Q: The target is a bacterial HPr family phosphocarrier protein: MSELRAEVEVINKLGLHARAAGLLVKRAQEFKDAELHLSKDGYEVNGKSIMGVLTLAAAKGEKVLIRTSGNQAKELLDAMCKLFAAKFNEPE

The starting minibinder is: SIRKEVKILLKAYKNESDREAVANIARELLRSMSREEREEFIRILKEAATDEAGRRLAEEVLEGQ

Modelled complex:
Amino acid sequence: MSELRAEVEVINKLGLHARAAGLLVKRAQEFKDAELHLSKDGYEVNGKSIMGVLTLAAAKGEKVLIRTSGNQAKELLDAMCKLFAAKFNEPE
Amino acid sequence: SIRKEVKILLKAYKNESDREAVANIARELLRSMSREEREEFIRILKEAATDEAGRRLAEEVLEGQ
């Protein structure tokens, strides 16, 4: 199956800190028929791994490449892009 | 590796706004580990927890053990 990709910018003040990372991983795990990978500066992590996402540590202003694959790849990609755009539901 | 995970958690715990989330993550990791892995995690956490924040994380995690 083909892989889908999107690049997003981290726009929330605190970036991919522990609360945001937890929300991302919890949302991603709802899509059981898809795989998720996130990369920054050539460093890639499994987006369903909380330790992986914490290691990425993307800060405000940084770009993250989102890659999804599997039967729910489109739905998962869309959900991830929306989460970044919504600032991980943080007020700032 | 367990040592790397402990280091990442301690670094994340330094941000006061993340303390509850980090403690919850650490507890979830421990639940997923074998008995031997949990014992090693706790040992390494106690060794690495040299400042007030690290000792607090260790205390919060051990309350669930």

Every structure and effect reported here comes from a computer prediction of the interface, not from measurement.

Assume E to K at position 5 and E to D at position 16 are introduced into the binder. Is binding predicted to drop?

A: No, it is predicted to rise sharply, and this mutant becomes the working design. The starting binder has no reliable placement on the target. Now K5, in the first helix, rests on target M51, while D16, in a loop, nestles against target H17 and A18, hydrogen-bonding to H17 and the A18 backbone. Either mutation could be responsible.

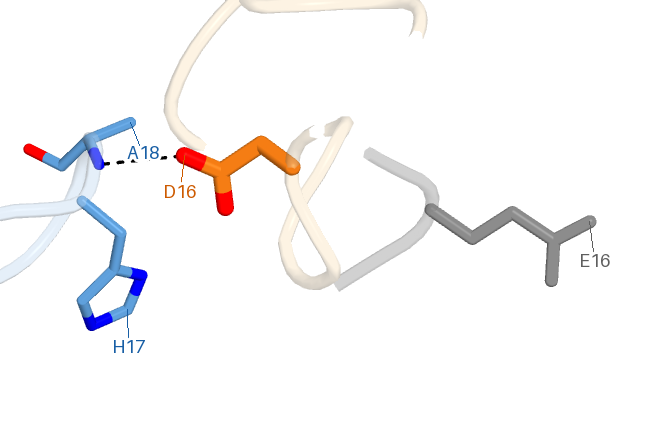
E to D at position 16 beside target H17 and A18, with the old binder overlaid on the new pose (old side chain gray, new orange, target blue). Dashes in these pictures mark polar contacts in a single prediction; the text goes by what most predictions agree on, which may be fewer bonds.

Q: Does D to N at 16 with D to E at 18 retain, exceed or fall short of the working design's binding?

A: It falls far short in the prediction. Binder D16 supplied hydrogen bonds and D18 only grazed target A18 and R19; the mutant has no dependable pose. Losing the charge at 16 or lengthening residue 18 may unsettle the loop.

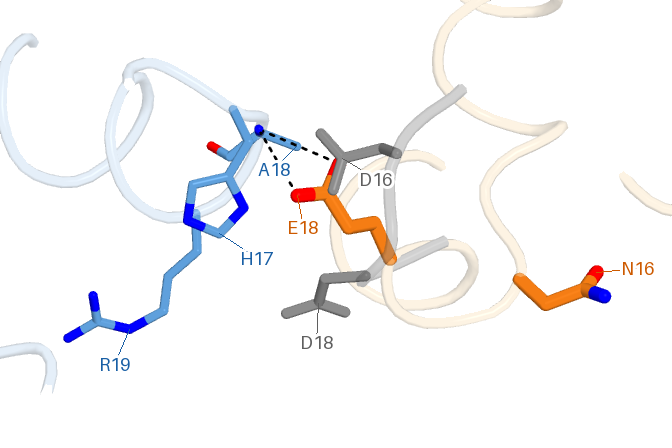
D to N at 16 and D to E at 18, near target H17, A18 and R19.

Q: I'm worried D to E at 16 with L to F at 29 might wreck binding. Should I be?

A: Yes, binding is predicted to worsen greatly. With no convincing pose, neither D16's hydrogen bonds nor L29's contact with target M51 has a clear replacement. Glutamate keeps the charge but reaches farther, which may spoil the geometry.

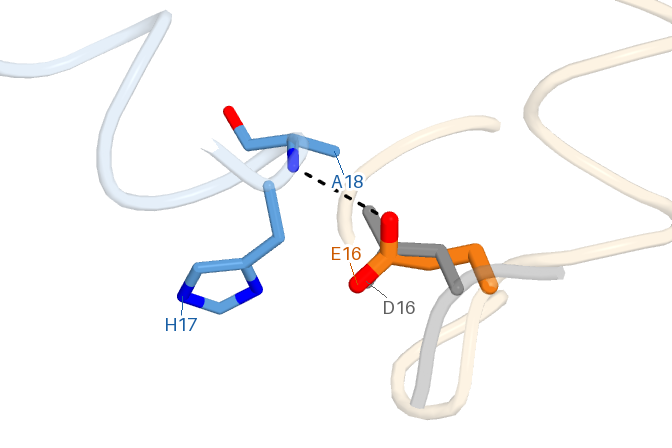
D to E at 16, near target H17 and A18.

Q: Which direction does affinity move with D to E at 18 and I to K at 25?

A: Steeply downward, as modelled, and the placement becomes uncertain. I25, in the binder's second helix, sat against target A18, I50 and L54. A charge probably suits that nonpolar patch poorly, although the mutation at 18 may contribute.

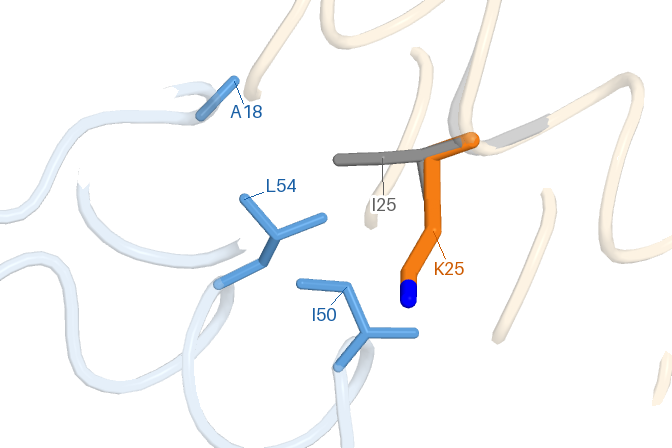
I to K at 25, overlaid on the earlier pose, with target A18, I50 and L54.

Q: How does A to K at 21 with I to K at 25 stack up against the working design?

A: Far behind on predicted binding, again without a trustworthy pose. Binder A21 lay against target A18 and R19. Besides putting a charge on the nonpolar patch, this mutant brings another near that arginine, where repulsion is plausible.

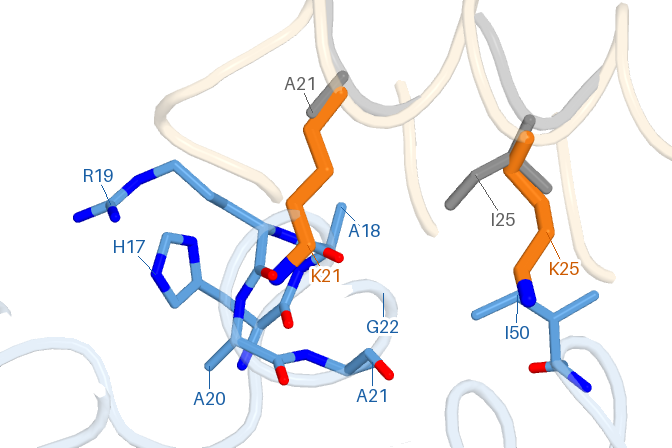
A to K at 21 and I to K at 25, overlaid on the earlier pose, near target A18, R19 and I50.

Q: Would L to M at 9 with I to L at 25 be preferred for engaging the target?

A: No, the working design is predicted to bind better. M9 keeps leucine's contact with target M51 and adds L54, and L25 touches the same residues as isoleucine. However, binder D16 stops packing against target A18, so shape may matter beyond simply being hydrophobic.

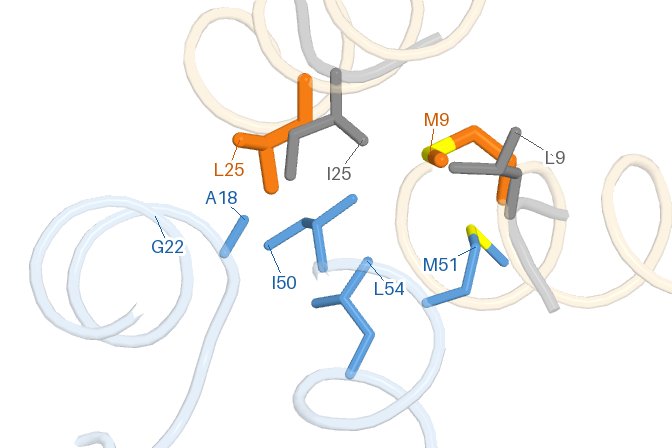
L to M at 9 and I to L at 25, with target A18, I50, M51 and L54.

Q: Assume S to P at 17 and E to R at 47 are introduced. Is binding predicted to drop?

A: No, it is predicted to rise, and both carry forward. Serine only brushed target L14, whereas proline settles against it and may stiffen the binder's loop, though D16 no longer packs against target H17. Position 47 makes no lasting contact either way, but an indirect effect remains possible.

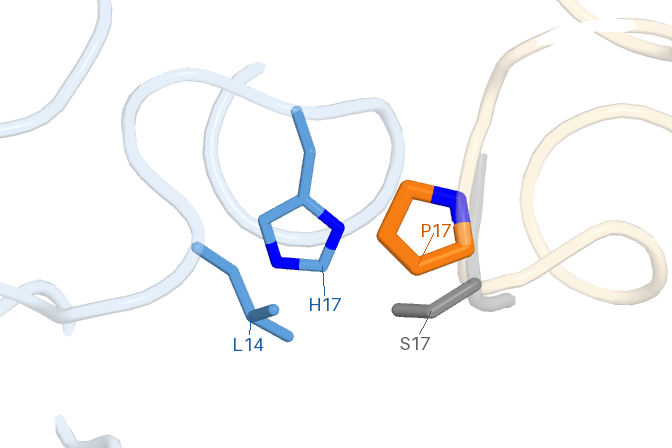
S to P at 17, beside target L14 and H17.

Q: Does A to Y at 12 with P to L at 17 retain, exceed or fall short of the working design's binding?

A: It is predicted to fall short. Unlike alanine, Y12 reaches target L54, packing there and hydrogen-bonding to its backbone. Binder L17 still meets target L14, and L29 picks up M51, but D16 loses its packing on A18. Tyrosine's bulk or a looser loop might outweigh the gains.

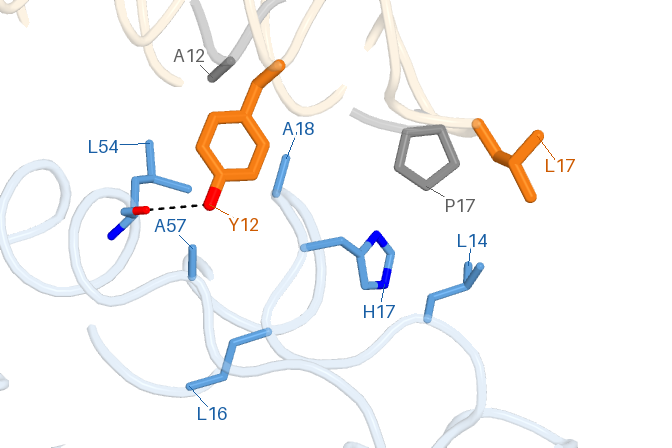
A to Y at 12 and P to L at 17, near target L14 and L54.

Q: I'm worried A to V at both 12 and 21 might wreck binding. Should I be?

A: No, the prediction improves, making this the working design. V12 reaches target L54, and V21 keeps alanine's contacts with target A18 and R19. Binder D18 also gains a salt bridge to R19, and L29 meets M51. Modest nonpolar additions seem to tighten the fit, though their shares cannot be separated.

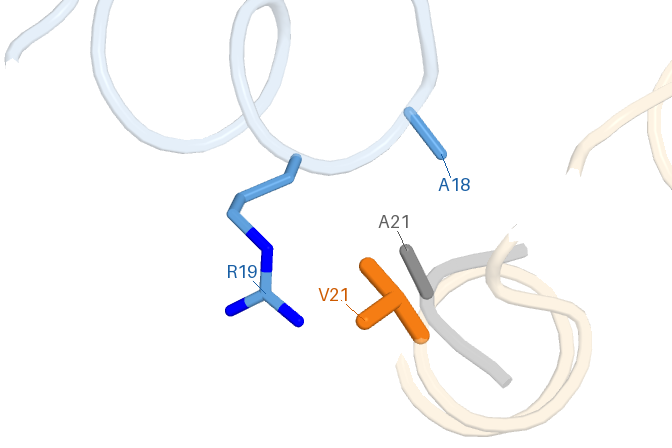
A to V at 21, against target A18 and R19.

Q: Which direction does affinity move with D to E at 16 and L to I at 29?

A: Sharply downward in the prediction, with no settled pose. D16 was hydrogen-bonded to the backbone of target A18, and L29 lay on M51. Glutamate at 16 again accompanies an uncertain placement, making it the likelier cause.

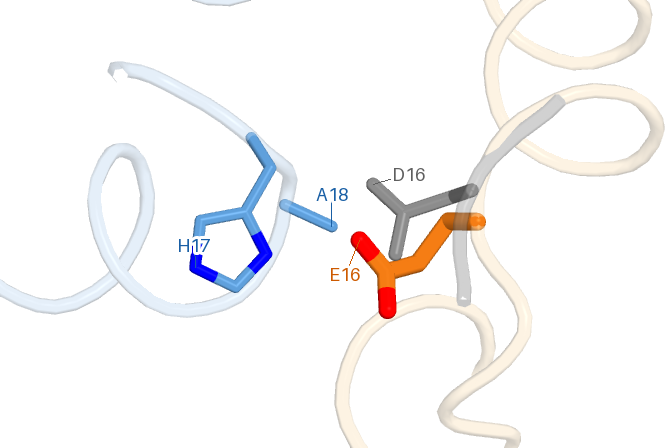
D to E at 16, overlaid on the earlier pose, with target H17 and A18.

Q: How does I to V at 8 with L to F at 29 stack up?

A: Behind the working design on computed binding. V8 extends isoleucine's contact with target M51 to L54 and T55, and F29 stays on M51. Binder D18's salt bridge to target R19 disappears, however, perhaps because the ring shifts how the binder sits.

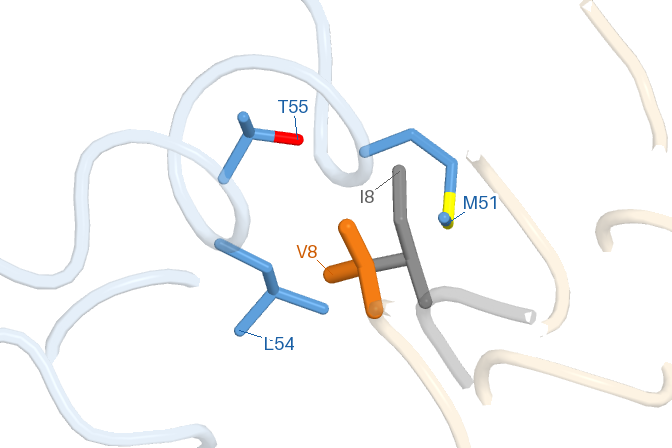
I to V at 8, with target M51, L54 and T55.

Q: Would I to L at 8 with L to V at 29 be preferred?

A: Yes, it is predicted to bind better and becomes the working design. L8 spans target M51, L54 and T55, while the smaller V29 keeps M51. Binder P17 and I25 stop packing on target L14 and L54, respectively. V8 reached the same three residues, so the gain may reflect how positions 8 and 29 fit around M51 together.

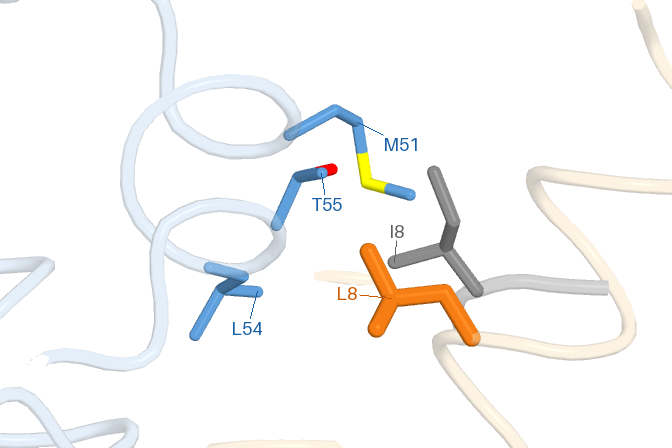
I to L at 8, with target M51, L54 and T55.

Q: Assume L to F at 9 and R to A at 31 are introduced. Is binding predicted to drop?

A: Yes, it is predicted to drop steeply. F9 touches target M51 as leucine did, but binder L8 loses T55. Position 31 has no stable contact before or after, so crowding by the ring is the more natural suspicion.

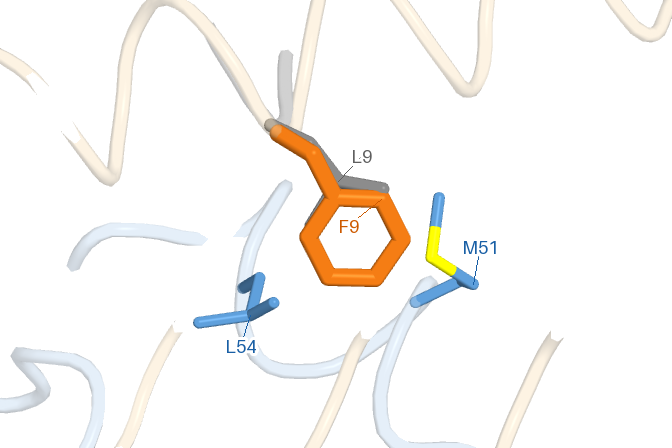
L to F at 9, near target M51 and L54.

Q: Does P to T at 17 with I to L at 25 retain, exceed or fall short of the working design's binding?

A: It falls far short, as computed. Binder P17 skimmed target L14 and H17, threonine skims only L14, and position 25 keeps A18 and I50. These small differences do not explain the drop; loop rigidity or side-chain shape might.

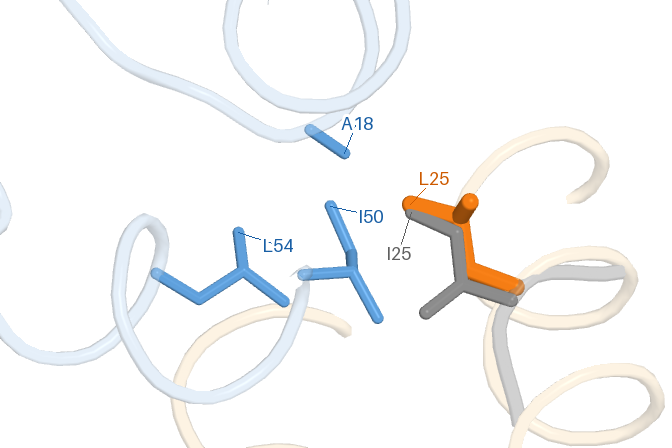
I to L at 25, with target A18, I50 and L54.

Q: I'm worried K to A at 4 with R to K at 19 might wreck binding. Should I be?

A: No, predicted binding is about the same, and the working design stands. Neither binder position holds a contact with the target before or after.

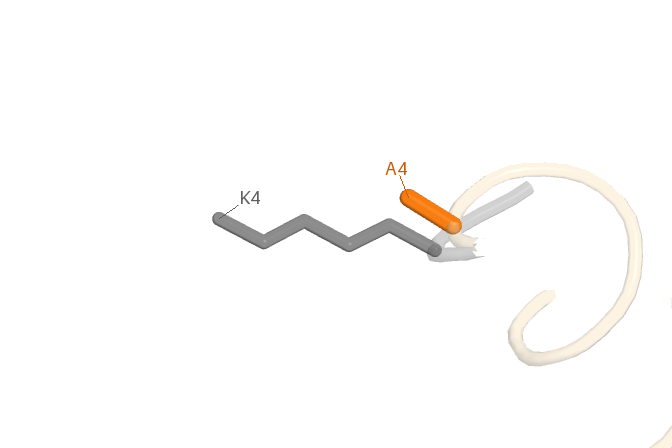
K to A at 4, with no target residue close enough to draw.

Q: Which direction does affinity move with E to D at 28 and R to A at 31?

A: Essentially nowhere in the prediction, so neither is kept. Both second-helix positions stay clear of the target. Tolerance of A31 here strengthens the earlier suspicion about F9.

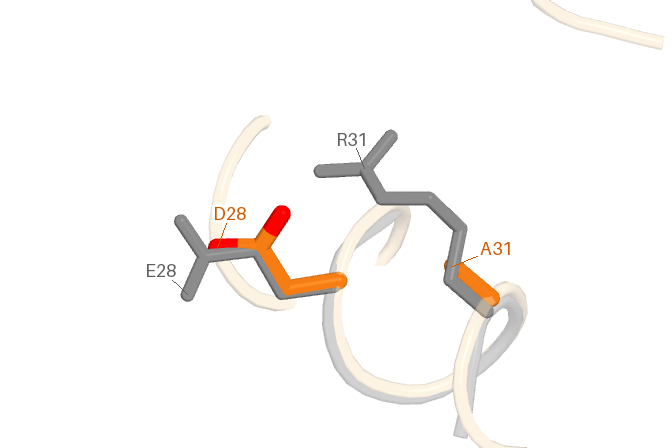
E to D at 28 and R to A at 31, with no target residue near enough to show.

Q: How does L to I at 8 with D to Q at 16 stack up?

A: Far behind on predicted binding, with no credible pose. L8 covered target M51, L54 and T55, and D16 bonded to the A18 backbone. Earlier designs held their pose with I8, which points toward the longer, uncharged glutamine.

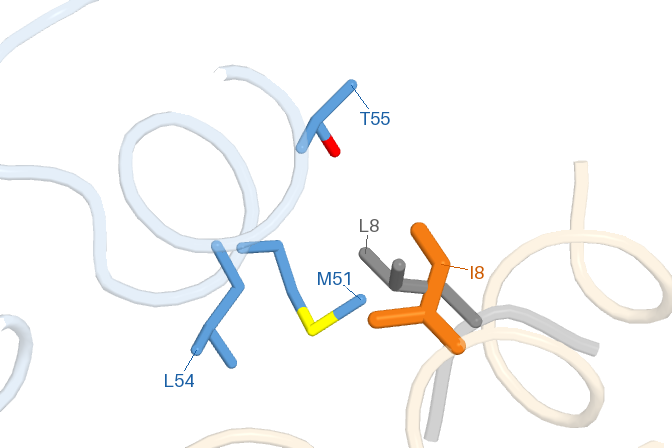
L to I at 8, near target M51, L54 and T55.

Q: Which design is best overall?

A: The one carrying K5, L8, V12, D16, P17, V21, V29 and R47. It has a confidently modelled interface and is predicted to bind far better than the start: SIRKKVKLLLKVYKNDPDREVVANIAREVLRSMSREEREEFIRILKRAATDEAGRRLAEEVLEGQ

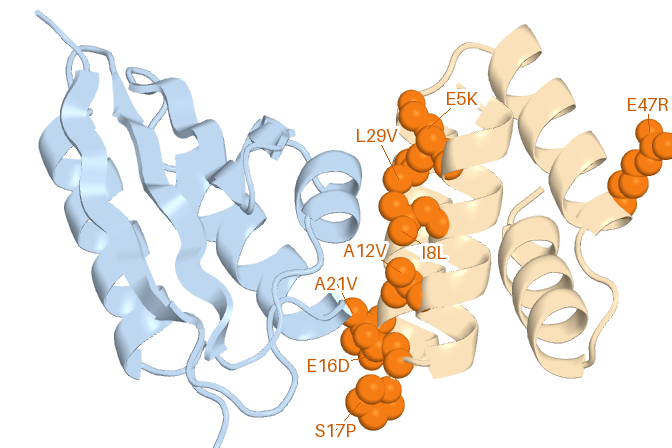
The final complex, with the target pale blue, the binder pale orange and side chains that differ from the start as orange spheres.

Q: What does this target want from a binder?

A: The predictions favor a short, negatively charged aspartate at binder position 16, hydrogen-bonded to the backbone of target A18. Every mutant replacing it loses its pose, though each carries a second mutation.

They also favor a snug nonpolar surface. Binder L8, L9, V29 and K5, presumably through its hydrocarbon stem, surround target M51, with L8 extending to L54 and T55. V21 covers target A18 and R19, and I25 covers A18 and I50. Valine at 12 and proline at 17 accompany gains, while binder positions 4, 19, 28 and 31 tolerate the substitutions tried.

Judging from paired mutations, the predictions disfavor lysine at 21 or 25, leucine at 25, glutamate at 18, replacing proline at 17, and aromatic rings at 9, 12 or 29.